User: The target is a bacterial DUF4258 domain-containing protein.

Target sequence: MELPDQQAFIDRKARENIEHPDGTQMDGSRHAITEMIQDQLTRSEVETALADCEIIEDYPTTHRSLPDCLVLGRLPNTQPLHAVAAIDEARDRIFVVTIYRPSPKRWEHDWRTRKSLLS

Starting minibinder: SFEERIREIKAGFEAALASGNAEILAKGYEKQMDEYLKLKREIKAAGDKSAESMAKDVHEEMTLKAFEEMSRLSQ

A model of the two together, with the target as the first chain:
Amino acid sequence: MELPDQQAFIDRKARENIEHPDGTQMDGSRHAITEMIQDQLTRSEVETALADCEIIEDYPTTHRSLPDCLVLGRLPNTQPLHAVAAIDEARDRIFVVTIYRPSPKRWEHDWRTRKSLLS
Amino acid sequence: SFEERIREIKAGFEAALASGNAEILAKGYEKQMDEYLKLKREIKAAGDKSAESMAKDVHEEMTLKAFEEMSRLSQ
């Protein structure tokens, strides 16, 4: 699946999930759910951020995993959110592996460009 | 201390990275993420803002390195 098709898949499933938030369109790992609770992010805030996100890095398929993408989305307060999302064509869903708020130590002000200086 | 436990989590993750094996790395990431989340709850309950910032930095670093290395090890 090429990058434009991956972006279209994510856009479609995240939009469908807002309309039918029953886990069949978008599901999350235990780690992602725990991060949301601990960071005081509501499910609605995260799902809204992912409904209008952009793939910023592509991680090729391994023989043991689905294709993963790093996506950039925006929380309602305009703060950036990063998520690792797996594309599950067989189940016609996306699976959120983890989420985090990107650090300005590692990312330029656009939140999509890694800083050239190594940490 | 929290800082020592954060460093232990990072060291365990770095050992998984050094293996050069995708299965070992995937299992190591999950294991250390489980430990990170337990520690994060304790840190937040204690109100230790410095340790909270350090743990968050390690989480972001572990995630990015794990998925970069998975990409390198695939094909």

Reply: All structures and binding outcomes here are computed predictions, not measurements.

User: How does T63N+E68Y compare with the starting design?

Reply: Binder T63 only grazes target V84, T98 and Y100, while E68, also on helix 3, forms a salt bridge with target R114. Predicted affinity falls sharply, and the binder has no reliable placement. A more polar residue at 63 or a bulky ring at 68 could be responsible, but this design cannot separate them. The start remains the current lead.

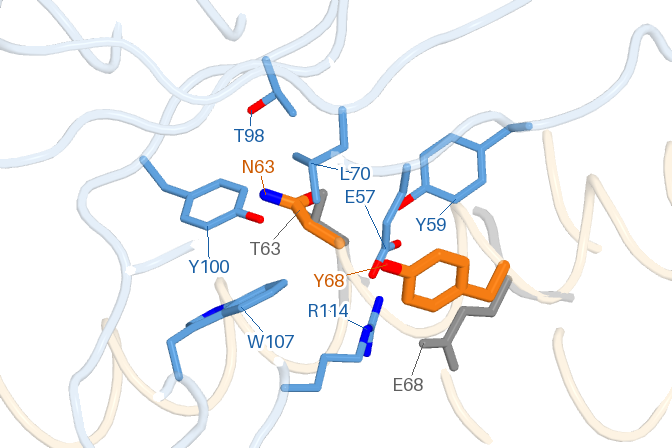
T63N+E68Y overlaid on the starting pose near target Y59, T98, Y100 and R114, with old side chains gray, new ones orange and target residues blue. In every panel, a dashed line is a polar contact in that particular model; the description keeps to bonds found in a majority of the models.

User: What about D57R?

Reply: Binder D57 pairs with target K105 in a salt bridge. The change is predicted to impair binding severely, leaving no trustworthy bound arrangement. Arginine reverses the charge and is probably repelled by target K105 and R106.

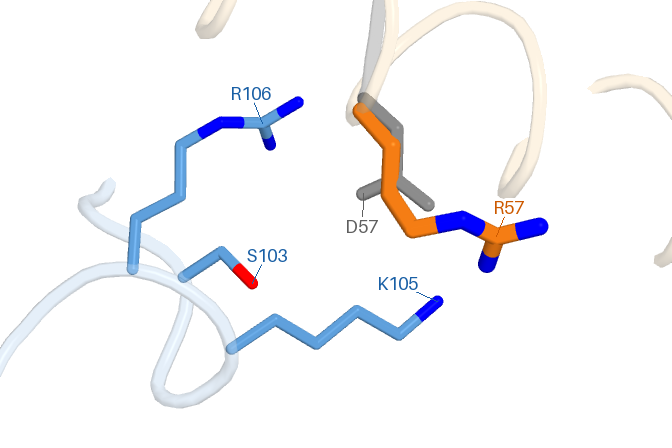
D57R overlaid near target S103, K105 and R106.

User: And E68F by itself?

Reply: This replaces the glutamate that pairs with target R114. The modelled interface deteriorates greatly, and new contacts cannot be assigned. Both designs with an aromatic residue at 68 fare badly, suggesting that a large ring is a poor trade for the salt bridge.

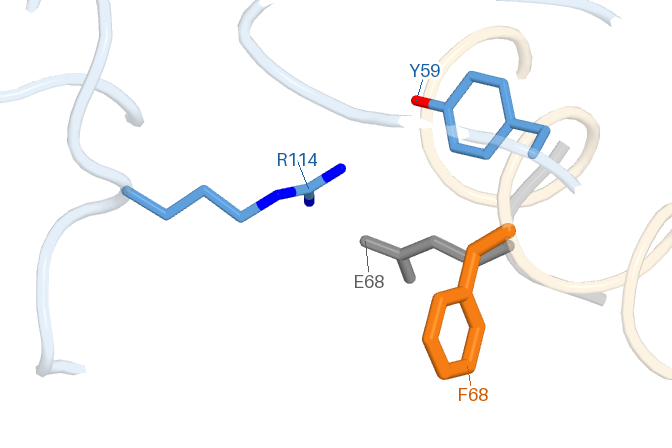
E68F overlaid near target Y59 and R114.

User: What does E23I+E60L do?

Reply: Binder E23, on helix 2, makes no consistent target contact. E60 nestles against target Y100, P102, S103 and R106, hydrogen-bonds to W107 and the S103 backbone, and forms a salt bridge with R106. Predicted affinity falls steeply, with no dependable complex. Leucine can make none of those polar bonds, so E60L is the likelier cause, though it is not isolated.

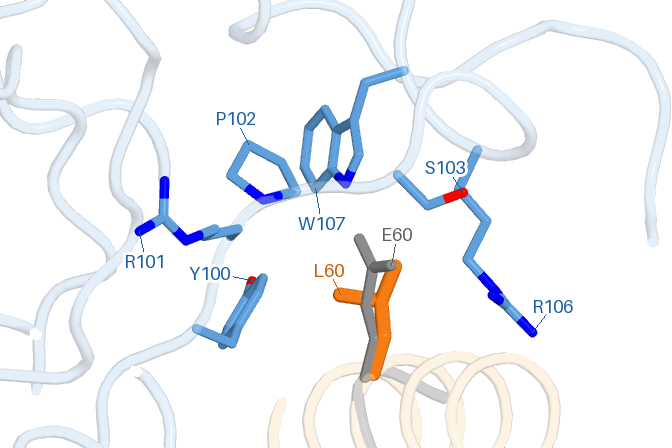
E60L overlaid near target Y100, P102, S103, R106 and W107.

User: How does L64M fare?

Reply: Binder L64 rests against target W107 and R114. With methionine the modelled interface deteriorates badly, and the binder's position becomes uncertain. Both residues are hydrophobic, so leucine's branched, less flexible shape may matter, although the contacts do not explain so large an effect.

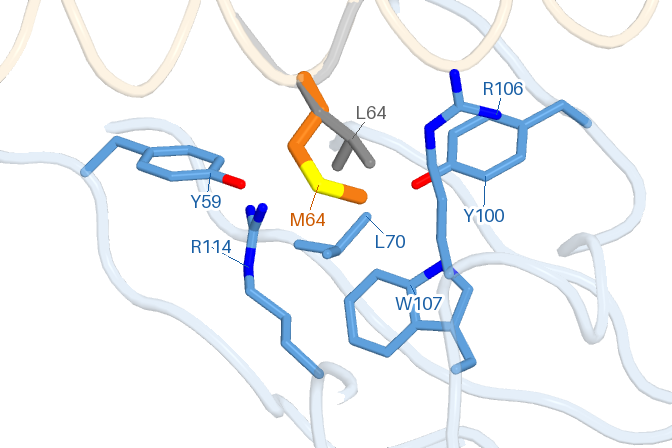
L64M overlaid near target L70, W107 and R114.

User: What happens with E30S?

Reply: Binder E30 reaches from helix 2 to hydrogen-bond with target H31. Serine is predicted to impair binding greatly, and no clear binding mode emerges. It can form hydrogen bonds too, but may be too short to reach the histidine.

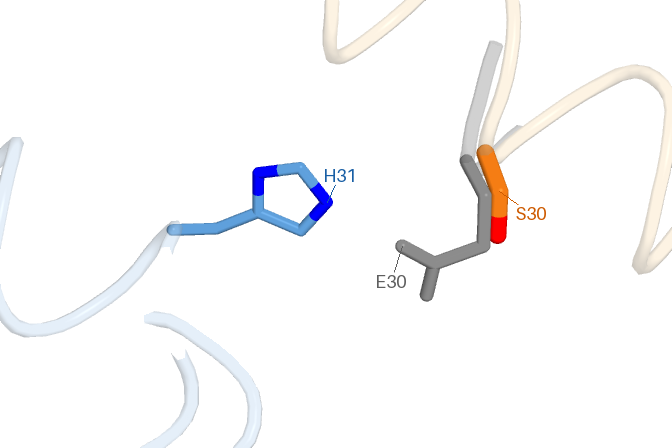
E30S overlaid near target H31.

User: And E23D+E30L?

Reply: Of these two binder glutamates, only E30 has a steady partner, target H31. Predicted affinity falls far below that of the current lead, without a credible placement. Leucine's side chain cannot hydrogen-bond, so together with E30S this suggests that position 30 needs both reach and polarity. A contribution from E23D remains possible.

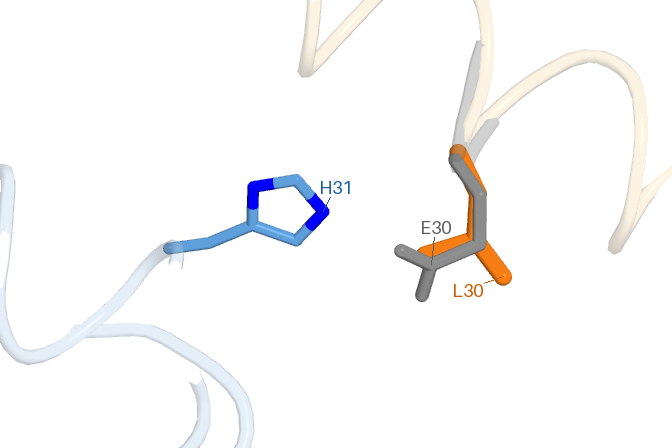
E30L overlaid near target H31.

User: What comes of E60A+E61D?

Reply: Binder E60 has its network of contacts around target S103, R106 and W107, and E61 lies against R106 in a salt bridge. The modelled interface deteriorates severely, leaving no contacts that can be trusted. Alanine removes one carboxylate and aspartate draws the other back, so either could loosen the hold on this target loop.

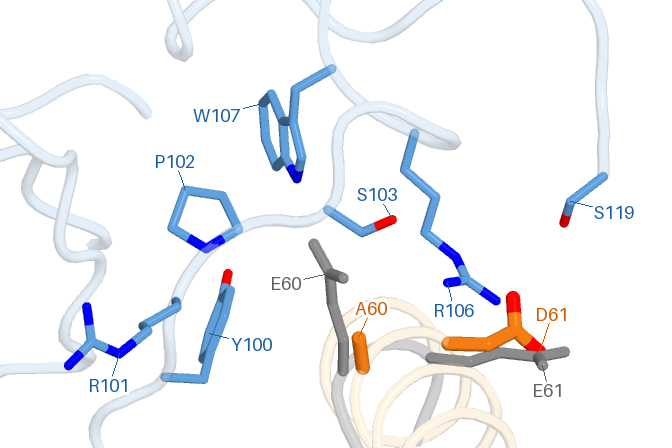
E60A+E61D overlaid near target Y100, S103, R106 and W107.

User: How about F67Y+S74T?

Reply: Binder F67 sits against target Y59 and V84, and S74, near the end of helix 3, touches target T61. The pair is predicted to impair binding heavily, and the bound geometry is unresolved. Burying tyrosine's hydroxyl in a largely nonpolar patch may be costly, but threonine's added methyl could also contribute.

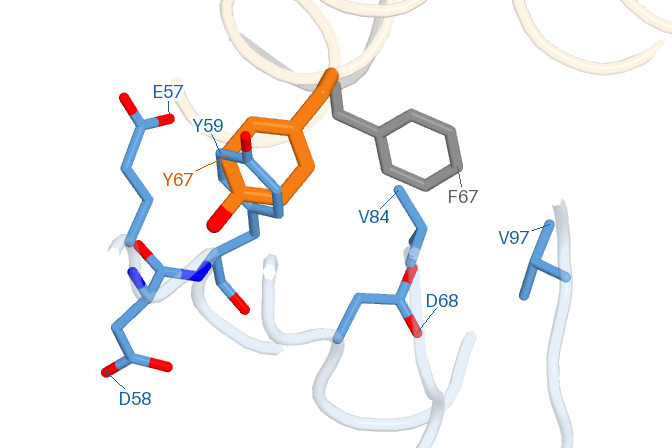
F67Y overlaid near target Y59, D68, V84 and V97.

User: What does D57I give?

Reply: It replaces the aspartate paired with target K105. Predicted affinity falls a long way, and the binder finds no convincing position. Since a neutral and a positive replacement both fare badly, a negative charge at binder position 57 appears to suit this basic loop.

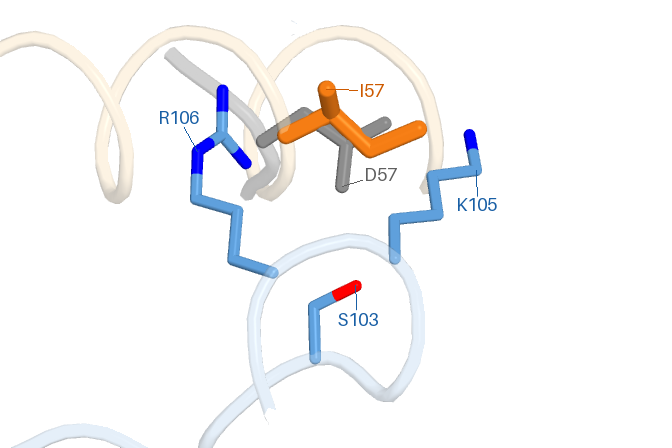
D57I overlaid near target S103, K105 and R106.

User: And K40I+L64E?

Reply: Binder K40, on helix 2, forms salt bridges with target E35 and D39 and leans on Q38, while binder L64 contacts target W107 and R114. The modelled interface deteriorates drastically, with no reliable structure to inspect. One change removes a charge facing an acidic patch and the other puts a charge into a hydrophobic contact, so either may be to blame. The start is still the current lead.

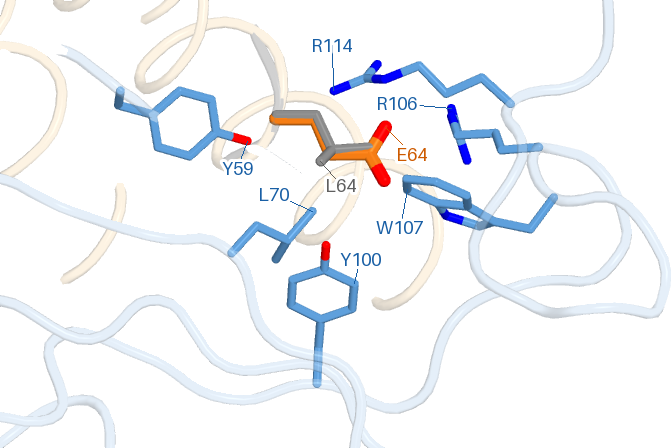
L64E overlaid near target L70, W107 and R114.

User: What happens with F67I?

Reply: This exchanges the ring lying against target Y59 and V84 for a smaller, branched side chain. Predicted affinity rises, and the design becomes the current lead. Binder I67 keeps both partners and adds target P67, which suggests a good fit to this nonpolar patch. Elsewhere, binder D57 loses its salt bridge to target K105, and binder E60 and E61 lose packing against target S103 and R106, respectively.

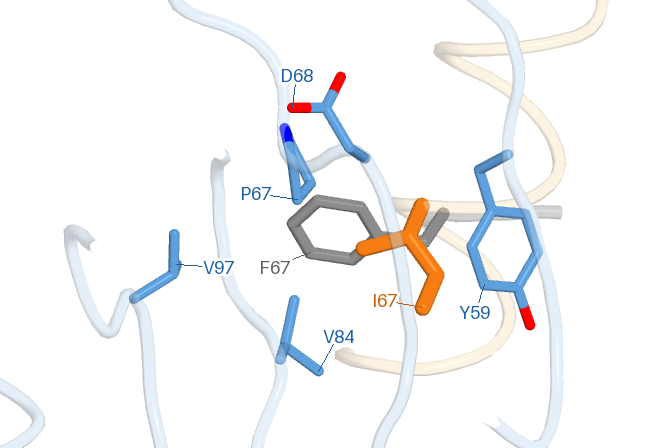
F67I with target Y59, P67 and V84.

User: What if Y29W is added to that?

Reply: Binder Y29, on helix 2, just brushes target T98. The modelled interface improves, so the current lead now carries Y29W+F67I. W29 lies against target V97 and T98, probably because its larger ring system spans a gap that tyrosine leaves open. Binder D57 regains its salt bridge to target K105, while binder K40 loses the one to target E35.

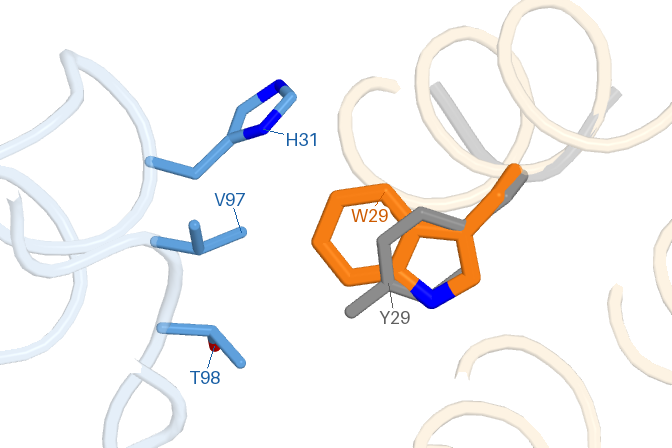
Y29W with target H31, V97 and T98.

User: How does I67W compare?

Reply: Binder I67 contacts target Y59, P67 and V84. Tryptophan is predicted to impair binding severely and is not kept. The binder shifts, and W67 meets target I33, M36 and R43 instead. Binder K40, K56 and H59 lose their respective contacts with target Q38, D39 and T98. The double ring is probably too large for the original site.

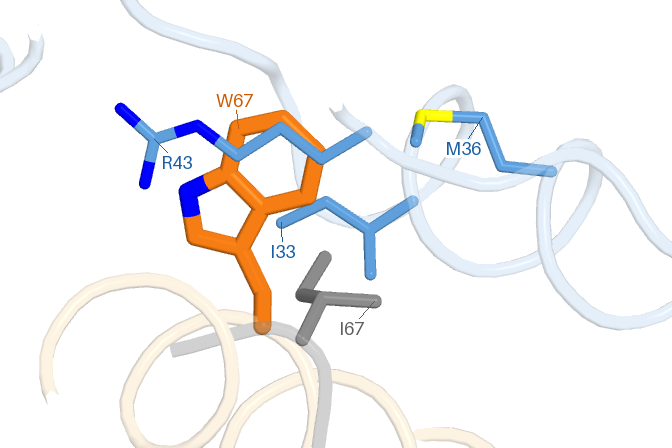
I67W with target I33, M36 and R43, the earlier binder overlaid on the new pose.

User: What about M33G?

Reply: Binder M33, on helix 2, presses against target H31. Predicted affinity falls, so the current lead stands. G33 scarcely reaches H31, binder E30 and D34 lose contacts with that histidine, and binder W29 comes away from target T98. Binder K40 gains a salt bridge to target E35 and binder H59 a hydrogen bond to target H31, apparently without compensating. Glycine likely leaves a cavity and makes the helix less stable.

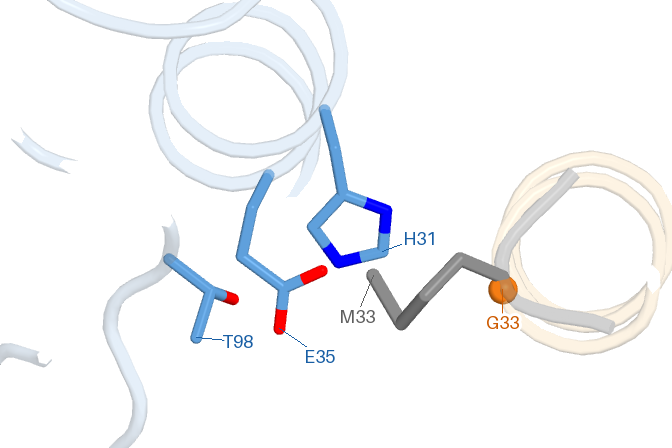
M33G with target H31, E35 and T98.

User: And I67F+E68P?

Reply: Binder I67 touches target Y59, P67 and V84. Binder E68 rests on target Y59 and pairs with R114, but also lies near the like charge of target E57. The modelled interface improves, making this the current lead. The restored F67 contacts target Y59, D68, V84 and V97, binder P68 sits against target Y59, and binder L64 gains a backbone hydrogen bond to target R114.

Proline may relieve the charge repulsion without aromatic bulk, and could adjust the helix so that phenylalanine fits better. Isoleucine ranks above phenylalanine in the earlier comparison, so the preference at 67 seems to depend on context, and neither change can take the credit alone.

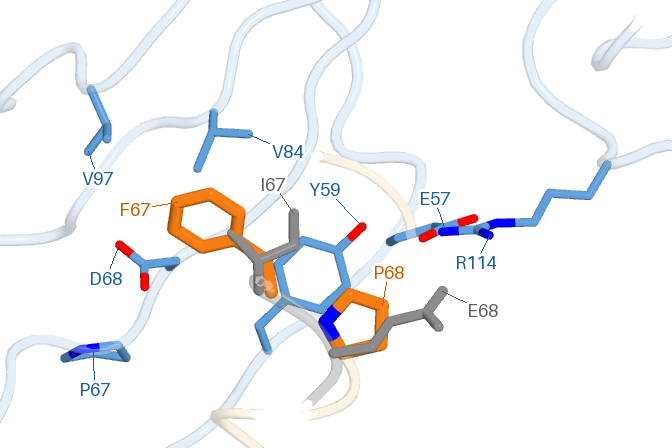
I67F+E68P with target E57, Y59, D68, V84, V97 and R114.

User: Which design ranks highest overall?

Reply: It is the start with Y29W+E68P, position 67 having returned to phenylalanine. Its predicted binding is far better than the start's.

Final sequence: SFEERIREIKAGFEAALASGNAEILAKGWEKQMDEYLKLKREIKAAGDKSAESMAKDVHEEMTLKAFPEMSRLSQ

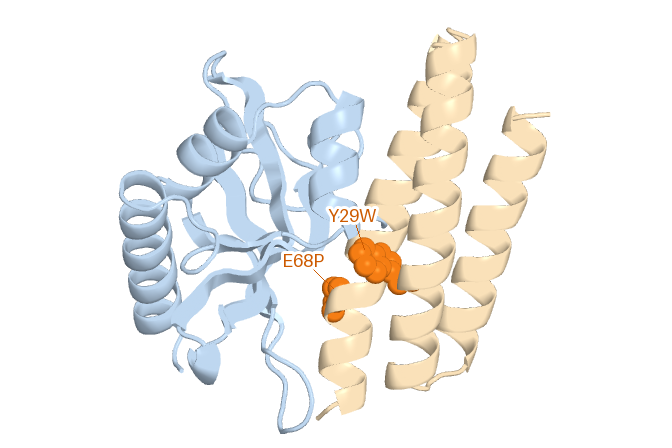
The whole final complex, with the target pale blue, the binder pale orange and the Y29W and E68P side chains as orange spheres.

User: What does this target want from a binder?

Reply: The predictions favor two helices that combine close packing with complementary charges. On binder helix 2, they favor a large aromatic at 29 against target V97 and T98, a long polar residue at 30 by target H31, and hydrophobic residues at 33 and 37 covering that histidine. Binder D34 and K40 pair with target R30 and D39, though neither is varied alone.

On helix 3, they favor acidic residues at 57, 60 and 61 facing the target loop around K105 and R106, with binder H59 hydrogen-bonding to target E35 and T98. Leucine suits position 64, and phenylalanine or isoleucine suits 67, with the best design pairing F67 with a compact proline at 68.

The predictions disfavor arginine or isoleucine at 57, serine at 30, glycine at 33, methionine at 64, tryptophan at 67 and aromatic rings at 68. Removing the charge at 40 or 60, or adding polarity at 64 or 67, also looks unfavorable, although that evidence comes only from paired changes.